# Substitutions in a minibinder against a HIT domain-containing protein

The target is a HIT domain-containing protein from Betaproteobacteria.

Target sequence: MTCPICTADNEDILLQTPNLRVIAVHNEAAAPAFCRVIWNDHIAEMTDLSAAERAEIMEMVYKVETAMRQVFRPAKINLASLGNVVPHLHWHVIARFENDANFPAPIWAAPAREHGMTLPDNWTEQVKALLA

Starting binder: SLIERIAEEFYERAKEVVEEVIEEELGDLPEDMQEFFRELFQEHLEAHHKLFKEKLEKMEENGENPTEEELNALMEEALKTFRARLLSAYRAFQ

Co-folded model of the target and the binder:
Amino acid sequence: MTCPICTADNEDILLQTPNLRVIAVHNEAAAPAFCRVIWNDHIAEMTDLSAAERAEIMEMVYKVETAMRQVFRPAKINLASLGNVVPHLHWHVIARFENDANFPAPIWAAPAREHGMTLPDNWTEQVKALLA
Amino acid sequence: SLIERIAEEFYERAKEVVEEVIEEELGDLPEDMQEFFRELFQEHLEAHHKLFKEKLEKMEENGENPTEEELNALMEEALKTFRARLLSAYRAFQ
């Protein structure tokens, strides 16, 4: 199977460095605010990285969390690596709201209520500016 | 009733959306993973159907009397939202 992260096109990239990138994951209006921090090379696990590389990706995860907290003032940020379907190292950074479709369940669960959040049109530009 | 027929049509069309998403977005996954997501998406379908039907019933209880054309537009919006939620769940699971 070809890795969809390695072969991705049309990503909404908020920040690109030699080793990693931050993308906005666009869902239609019903999804919570969702970013990924992706290690550029196809590496499966955090412990495949050196200590310096682990620090680099986690510092970016924290910067993204900080930016999203400022932009959205969410009830909570969820951080998750997972990778069972796509074993290419990436971190999910997800803003959660008490009125999002699934709260307090994970965002992949069936909805508990009909409404998802409507995100401000320019939120990705705001996050991008904070990451710069 | 008209509301019941529209909610039932939503359910039938949502089943088609599940299969479309599986084929178009998950077609390269192993068959047992595709089946796992089909089952997850069925849970989403049941929840969306219930929520959509409840929304229509509340409109009726509130004295809102949407035309059939307005109900069809609400159904189309709900199907679009349902498709988006399936994709969101899949991407979050990745």

Every structure and every effect on binding described here comes from computation, not from experiment.

## Step 1: T81F and A92M

T81F and A92M, both in the binder's third helix, leave predicted affinity about the same. Phe81 reaches target Ala29, where threonine had no steady partner. Met92 keeps alanine's contacts with target Phe34, Ile107 and Trp108 and adds Glu28. Binder Leu29 loses target Val85, however, so gains and losses may cancel. The starting design remains the incumbent.

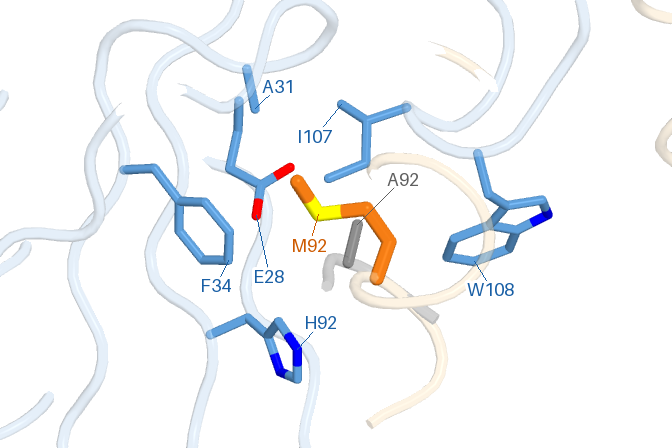
A92M, with the old side chain gray, the new one orange, and target residues including Phe34, Ile107 and Trp108 blue. The close-ups each come from a single predicted structure, whose polar contacts are dashed; the text follows the consensus of the predictions, so the two can differ.

## Step 2: H44W, R85F and R91I

Combining H44W in the second helix with R85F and R91I in the third is predicted to be harmful. Trp44 still lies against the target's loop but lacks histidine's hydrogen bond to the Trp108 backbone. Phe85 trades a hydrogen bond to target Asn102 for contact with Ala101, while Ile91 gains target Val25 and Phe34. The added packing may not repay the lost polar interactions, and the set is dropped.

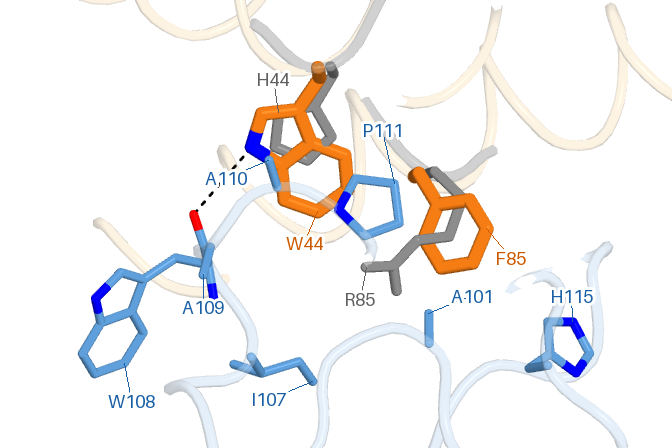
H44W and R85F beside target Ala101, Trp108, Ala109 and Pro111.

## Step 3: H44V and R85I

With H44V and R85I, the design is less likely to bind, by the model, and the incumbent stays. No reliable placement of the binder emerges, so there are no new contacts to read. Neither side chain could make the hydrogen bonds of binder His44 and Arg85, and both are beta-branched, a shape that helices tend to disfavor.

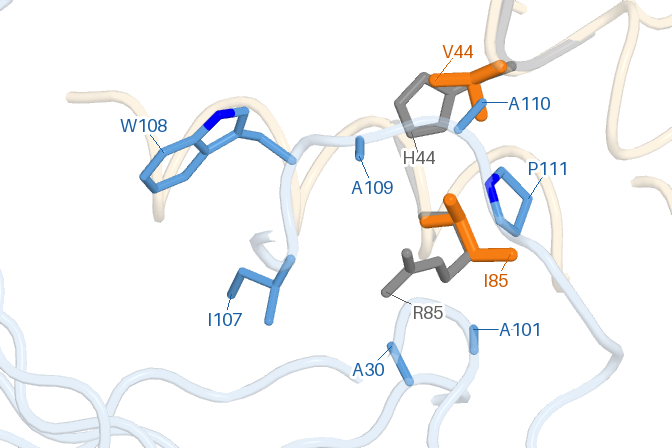
H44V and R85I with target Ala30, Ala101, Trp108 and Pro111.

## Step 4: L51V

L51V, in the second helix, lowers predicted affinity and is discarded. Leucine lies along target Pro111, Ala112 and Arg113, whereas valine meets only Glu114. The shorter side chain probably cannot cover this stretch of loop as leucine does.

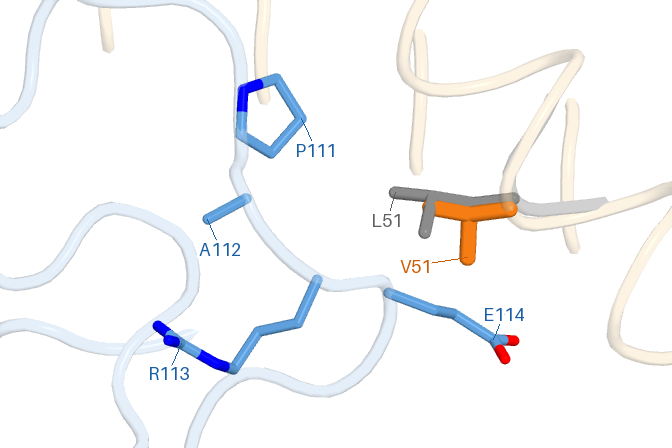
L51V against target Pro111, Ala112, Arg113 and Glu114.

## Step 5: Q94Y

Q94Y, at the binder's C-terminus, makes the modelled interaction stronger. Glutamine's hydrogen bond to target Arg36 gives way to a ring resting against Pro4, Arg36 and Val86. The main-chain hydrogen bond to target Gly83 survives, and new ones link binder Tyr94 to target Val86 and binder Phe93 to target Val85. The ring plausibly seats the tail so that the backbones can pair. This design becomes the incumbent.

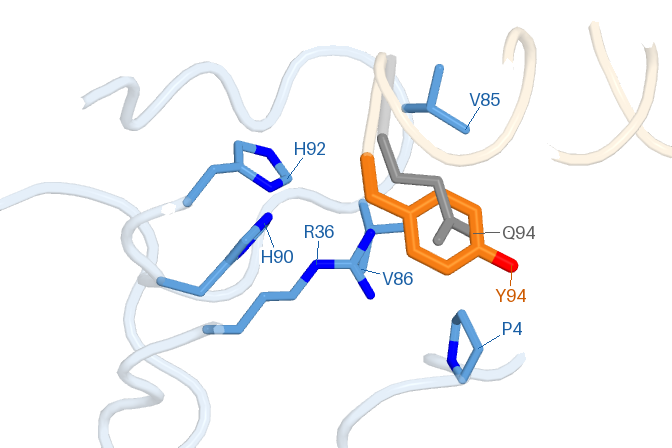
Q94Y among target Pro4, Arg36, Val85 and Val86.

## Step 6: A47L, K55R and R85P

A47L and K55R in the second helix, together with R85P in the third, are predicted to be very harmful, and none is kept. In the incumbent, Ala47 touches target Pro111, Lys55 forms a salt bridge with target Glu114, and Arg85 hydrogen-bonds to target Asn102. The variant's position on the target is too uncertain for comparison. A helix-disrupting proline is the natural suspect, though its effect is not isolated.

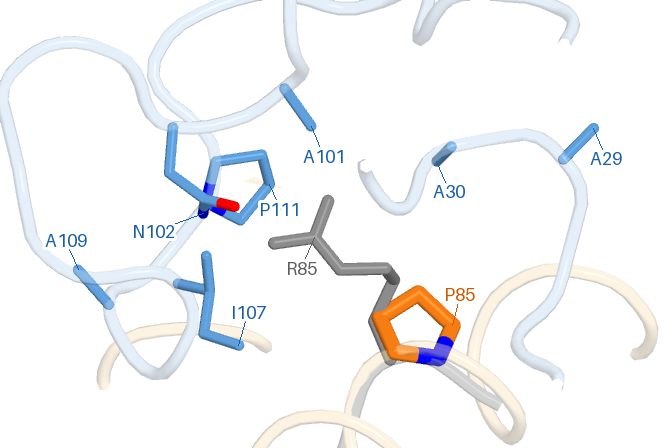
R85P near target Ala29, Ala30, Asn102 and Pro111.

## Step 7: D28E and S88T

Predicted affinity is higher with D28E, in a binder loop, and S88T, in the third helix. Serine only grazed target Asn27 and Ala30, while threonine hydrogen-bonds to Asn27, perhaps because its methyl group helps orient the hydroxyl. Binder Glu28 merely brushes target Met1 and Thr2, where aspartate had no steady contact. Both substitutions are carried forward, although binder Arg85 loses its hold on target Ala30, Asn102 and Pro111.

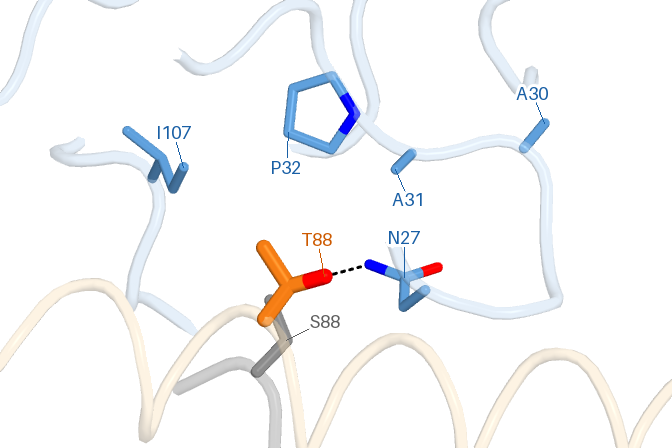
S88T beside target Asn27, Ala30, Ala31 and Pro32.

## Step 8: E77K, R85Y and Y94W

E77K and R85Y in the third helix, with Y94W at the terminus, are predicted to be helpful, and all enter the incumbent. Trp94 preserves tyrosine's packing and backbone hydrogen bonds and also reaches target Ile5. Tyr85 settles against target Ala30 and Ala101, replacing an arginine that was by now only loosely engaged. Binder position 77 has no steady partner before or after. Either ring could supply useful nonpolar surface, but this step cannot divide the credit.

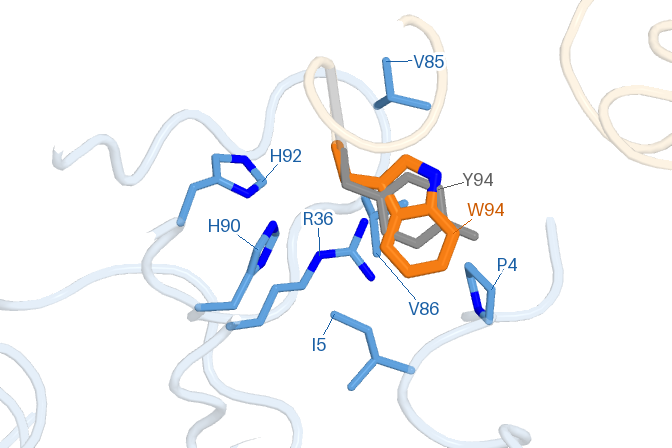
Y94W among target Pro4, Ile5, Arg36 and Val86.

## Step 9: H48M and R91H

The modelled interaction gets stronger with H48M in the second helix and R91H in the third, and both are kept. Met48 touches target Pro111, as histidine did. His91 retains the backbone hydrogen bond to target Arg36, lays its ring against strand residues Val25 and Phe34, and hydrogen-bonds to Asn27, which binder Leu87 now also meets. A compact polar ring seems suited to this mixed surface, though Met48 may contribute too.

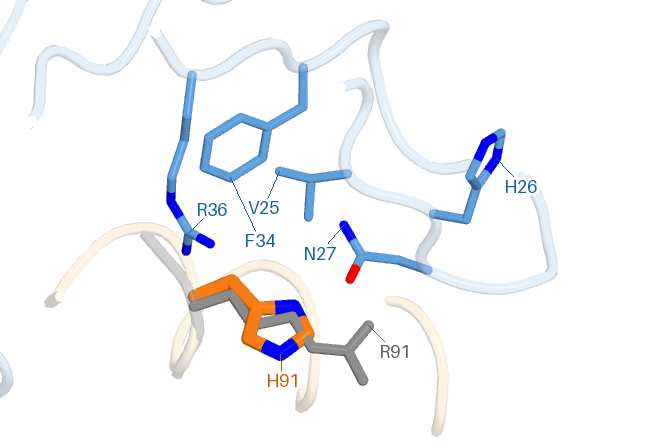
R91H with target Val25, Asn27, Phe34 and Arg36.

## Step 10: L51R and N65M

L51R and the loop substitution N65M make binding less likely, by the model, so the incumbent stands. Arg51 gains a hydrogen bond to the backbone of target Ala112 but gives up Pro111, and binder Leu87 and His91 lose target Asn27. Binder position 65 stays out of the interface. Valine at 51 also lost target Pro111, suggesting that leucine's fit against that proline matters.

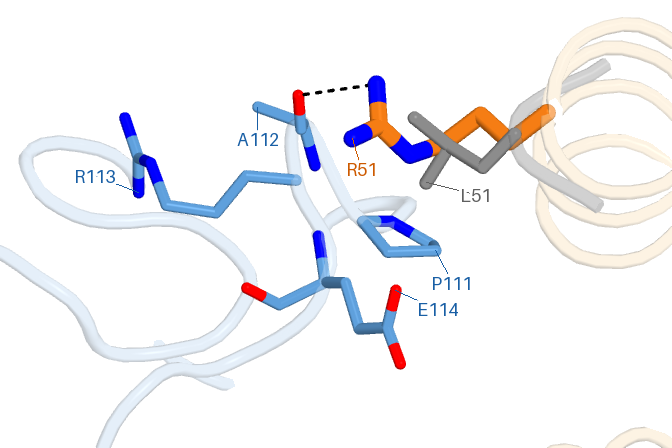
L51R against target Pro111, Ala112, Arg113 and Glu114.

## Step 11: T88S and H91R

Predicted affinity is much lower with the reversions T88S and H91R, which are not kept. Both side chains leave target Asn27 for its neighbor Glu28, serine making a hydrogen bond and arginine a salt bridge. Their predecessors' packing against target Pro32, Val25 and Phe34 disappears. Polar links to a loop glutamate appear to be a poor exchange for that combination of packing and hydrogen bonding.

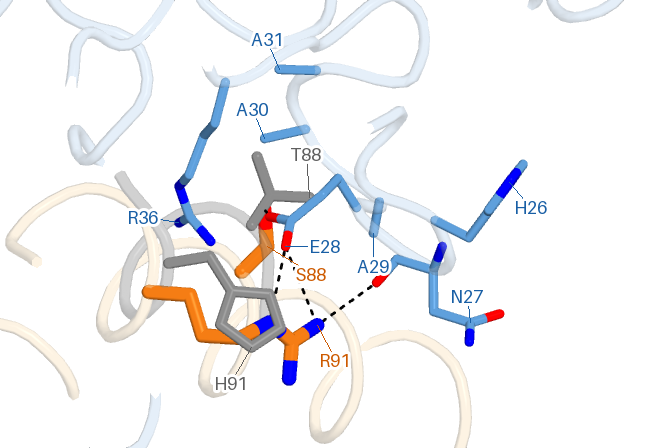
H91R and T88S near target Asn27, Glu28 and Arg36.

## Step 12: A84E and A92R

A84E and A92R, both in the third helix, make the modelled interaction far weaker and are dropped. Glu84 rests on target Ala29, which alanine only skimmed. Arg92 keeps target Phe34 and extends to target Ile94 and Ile107, while binder His91 loses target Val25 and Asn27. Pushing a charge among hydrophobic residues is probably costly, though the glutamate may share the blame.

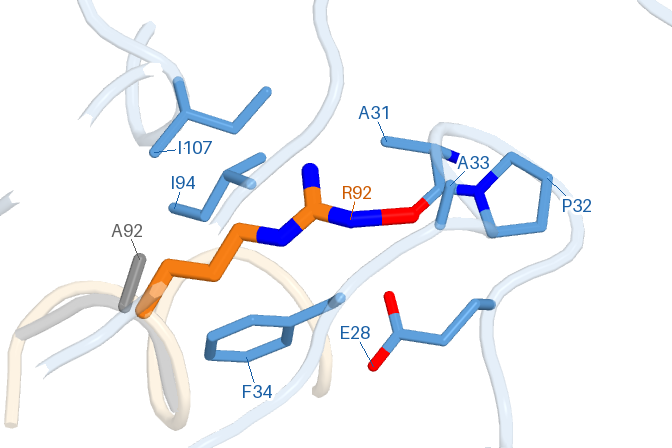
A92R among target Pro32, Phe34, Ile94 and Ile107.

## Step 13: L29F and L40M

L29F in a loop and L40M in the second helix are predicted to be harmless but bring no gain, so the incumbent is unchanged. Phe29 keeps target Val85 and loses Met1, while Met40, like leucine, hardly reaches target Trp108. Binder His91 swaps its hydrogen bond to target Asn27 for another to Arg36, so that particular link to Asn27 seems replaceable.

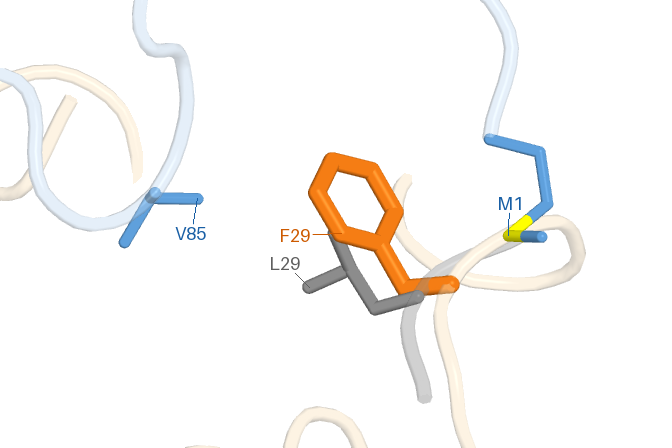
L29F with target Met1 and Val85.

## Step 14: W94Y

On its own, W94Y lowers predicted affinity, so tryptophan stays. Tyrosine touches the same target residues, Pro4, Ile5, Arg36 and Val86, but here lacks the backbone hydrogen bond to Gly83, and binder His91 and Ala92 lose target Asn27 and Phe34, respectively. Tyrosine did make the Gly83 bond in step 5, so the likelier difference is that the larger indole fills the site better. This supports a role for Y94W in step 8.

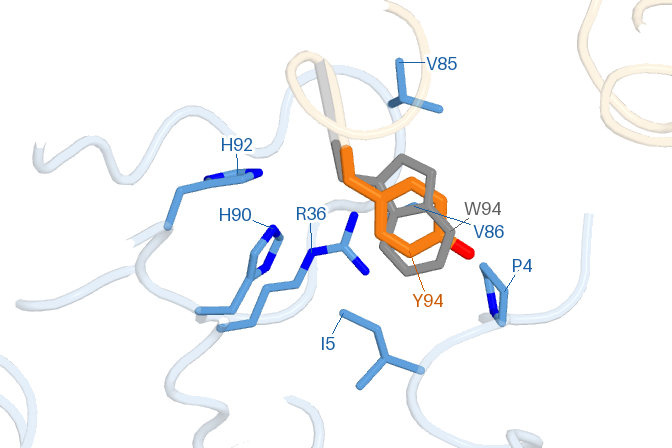
W94Y among target Pro4, Ile5, Arg36 and Val86.

## Step 15: H44N and H91R

The pair H44N and H91R is predicted to be harmful and is set aside. His44 hydrogen-bonds to the backbone of target Trp108 and Ala109 and lies along Ala109 to Pro111; asparagine keeps only the Pro111 contact. Arg91 retains target Val25 and finds the His26 backbone, but loses Phe34 and Asn27. Losing either histidine could explain the decline.

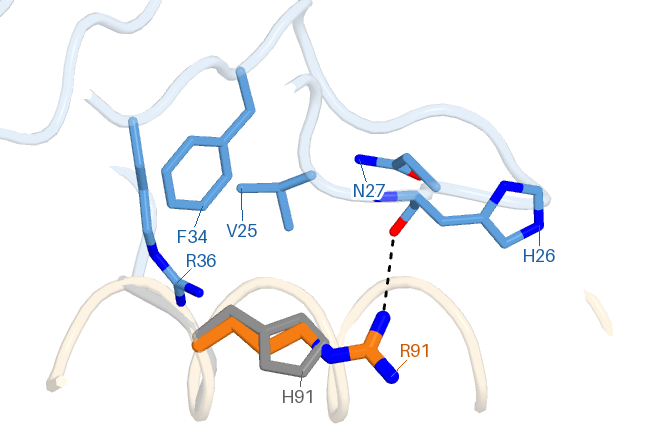
H91R with target Val25, His26, Asn27 and Phe34.

## Step 16: L40F, T88L and W94Q

With L40F, T88L and W94Q, the modelled interaction gets weaker, and the incumbent holds. Phe40 now rests on target Trp108, and Leu88 reaches target Phe34 and Ile107 at the price of threonine's hydrogen bond to Asn27. Gln94 hydrogen-bonds to target Arg36 but gives up Pro4 and Ile5. The new hydrophobic contacts apparently fail to offset these losses.

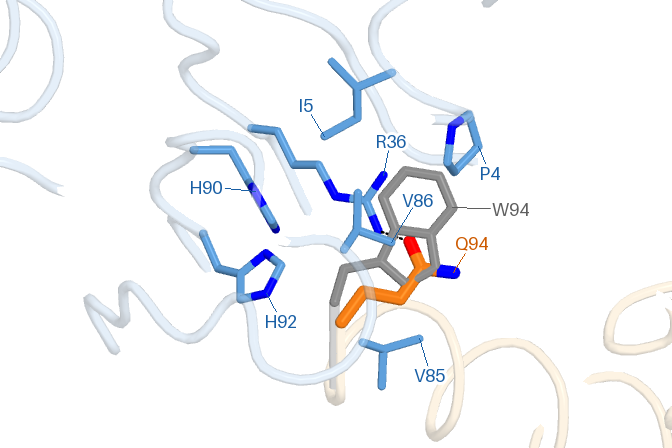
W94Q among target Pro4, Ile5, Arg36 and Val86.

## Step 17: E28D

E28D makes no appreciable difference to predicted affinity, and the incumbent keeps its glutamate. Either acid only brushes the target's N-terminus. This suggests that S88T, rather than D28E, supplied the gain in step 7.

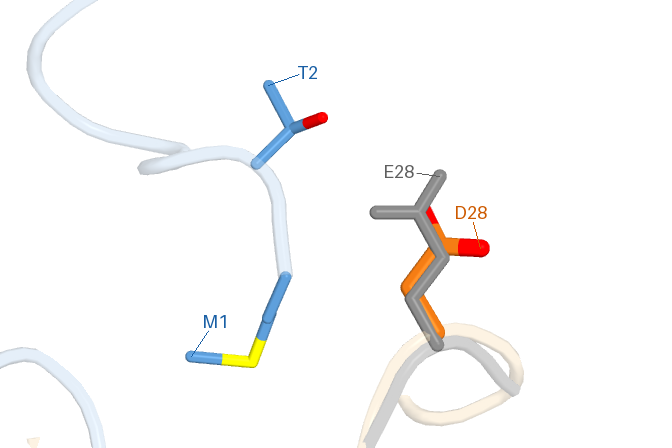
E28D near target Met1 and Thr2.

## Step 18: H91R and W94Q

Together, H91R and W94Q leave the design less likely to bind, by the model, and neither is kept. Arg91 hydrogen-bonds to the backbone of target His26 but loses Val25, Phe34 and Asn27. Gln94 hydrogen-bonds to target Arg36 but loses Pro4, Ile5 and Gly83. Again, flexible polar side chains seem unable to replace the packing of the rings.

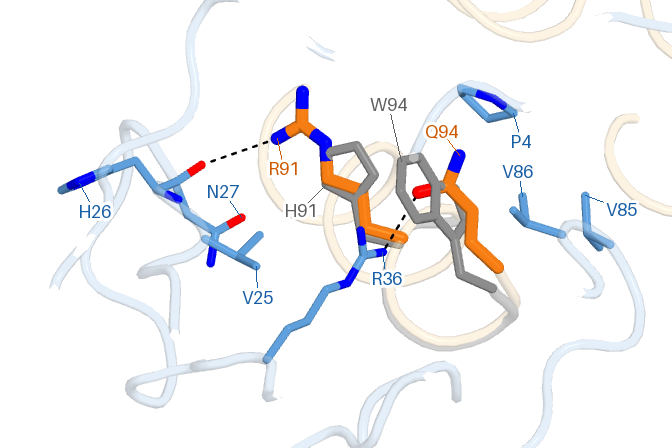
W94Q and H91R with target Pro4, Val25, Asn27, Arg36 and Val86.

## The final design and what the predictions favor

The best design is the incumbent from step 9, carrying D28E, H48M, E77K, R85Y, S88T, R91H and Q94W. Its predicted affinity is far higher than that of the starting binder, and its interface is modelled with confidence.

Final binder: SLIERIAEEFYERAKEVVEEVIEEELGELPEDMQEFFRELFQEHLEAMHKLFKEKLEKMEENGENPTEEELNALMEKALKTFRAYLLTAYHAFW

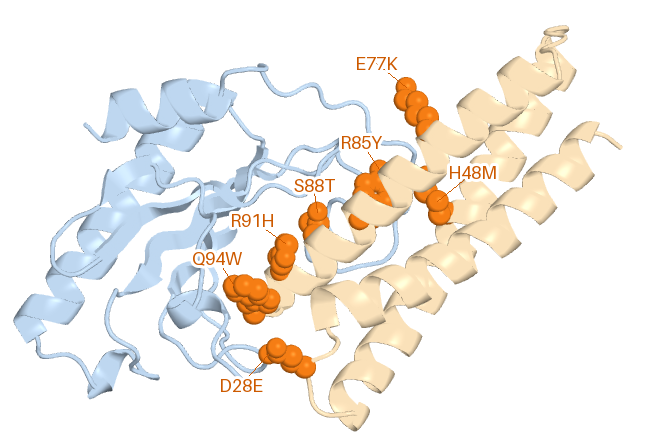
The final complex, with the target pale blue, the binder pale orange and the side chains that differ from the start as orange spheres.

The predictions favor a large aromatic residue at binder position 94, lying against target Pro4, Ile5, Arg36 and Val86 while its backbone pairs with Gly83 and Val86. Single substitutions put tryptophan ahead of tyrosine, and tyrosine ahead of glutamine.

In the third helix, they favor a small hydrogen-bonding threonine at 88 facing target Asn27, a compact histidine ring at 91 over target Val25 and Phe34, and a nonpolar residue at 92, where alanine suffices and methionine appears tolerated. Tyrosine at 85 fits beside target Ala101. These preferences rest on combined substitutions and are less certain.

The second helix holds the target loop from Trp108 to Glu114. Here the favored design has His44 bonding to the loop's backbone, nonpolar Ala47, Met48 and Leu51 around target Pro111, and Lys55 paired with target Glu114. Of these, only Leu51 is tested alone.

The models disfavor shortening binder Leu51, and they disfavor combinations that replace His44, put arginine at 51, 91 or 92, or put proline at 85. Changes at peripheral binder positions 28 and 29 achieve little. An added hydrogen bond or salt bridge is no sure gain against this target: several variants make one while giving up close packing, and their predicted affinity is lower.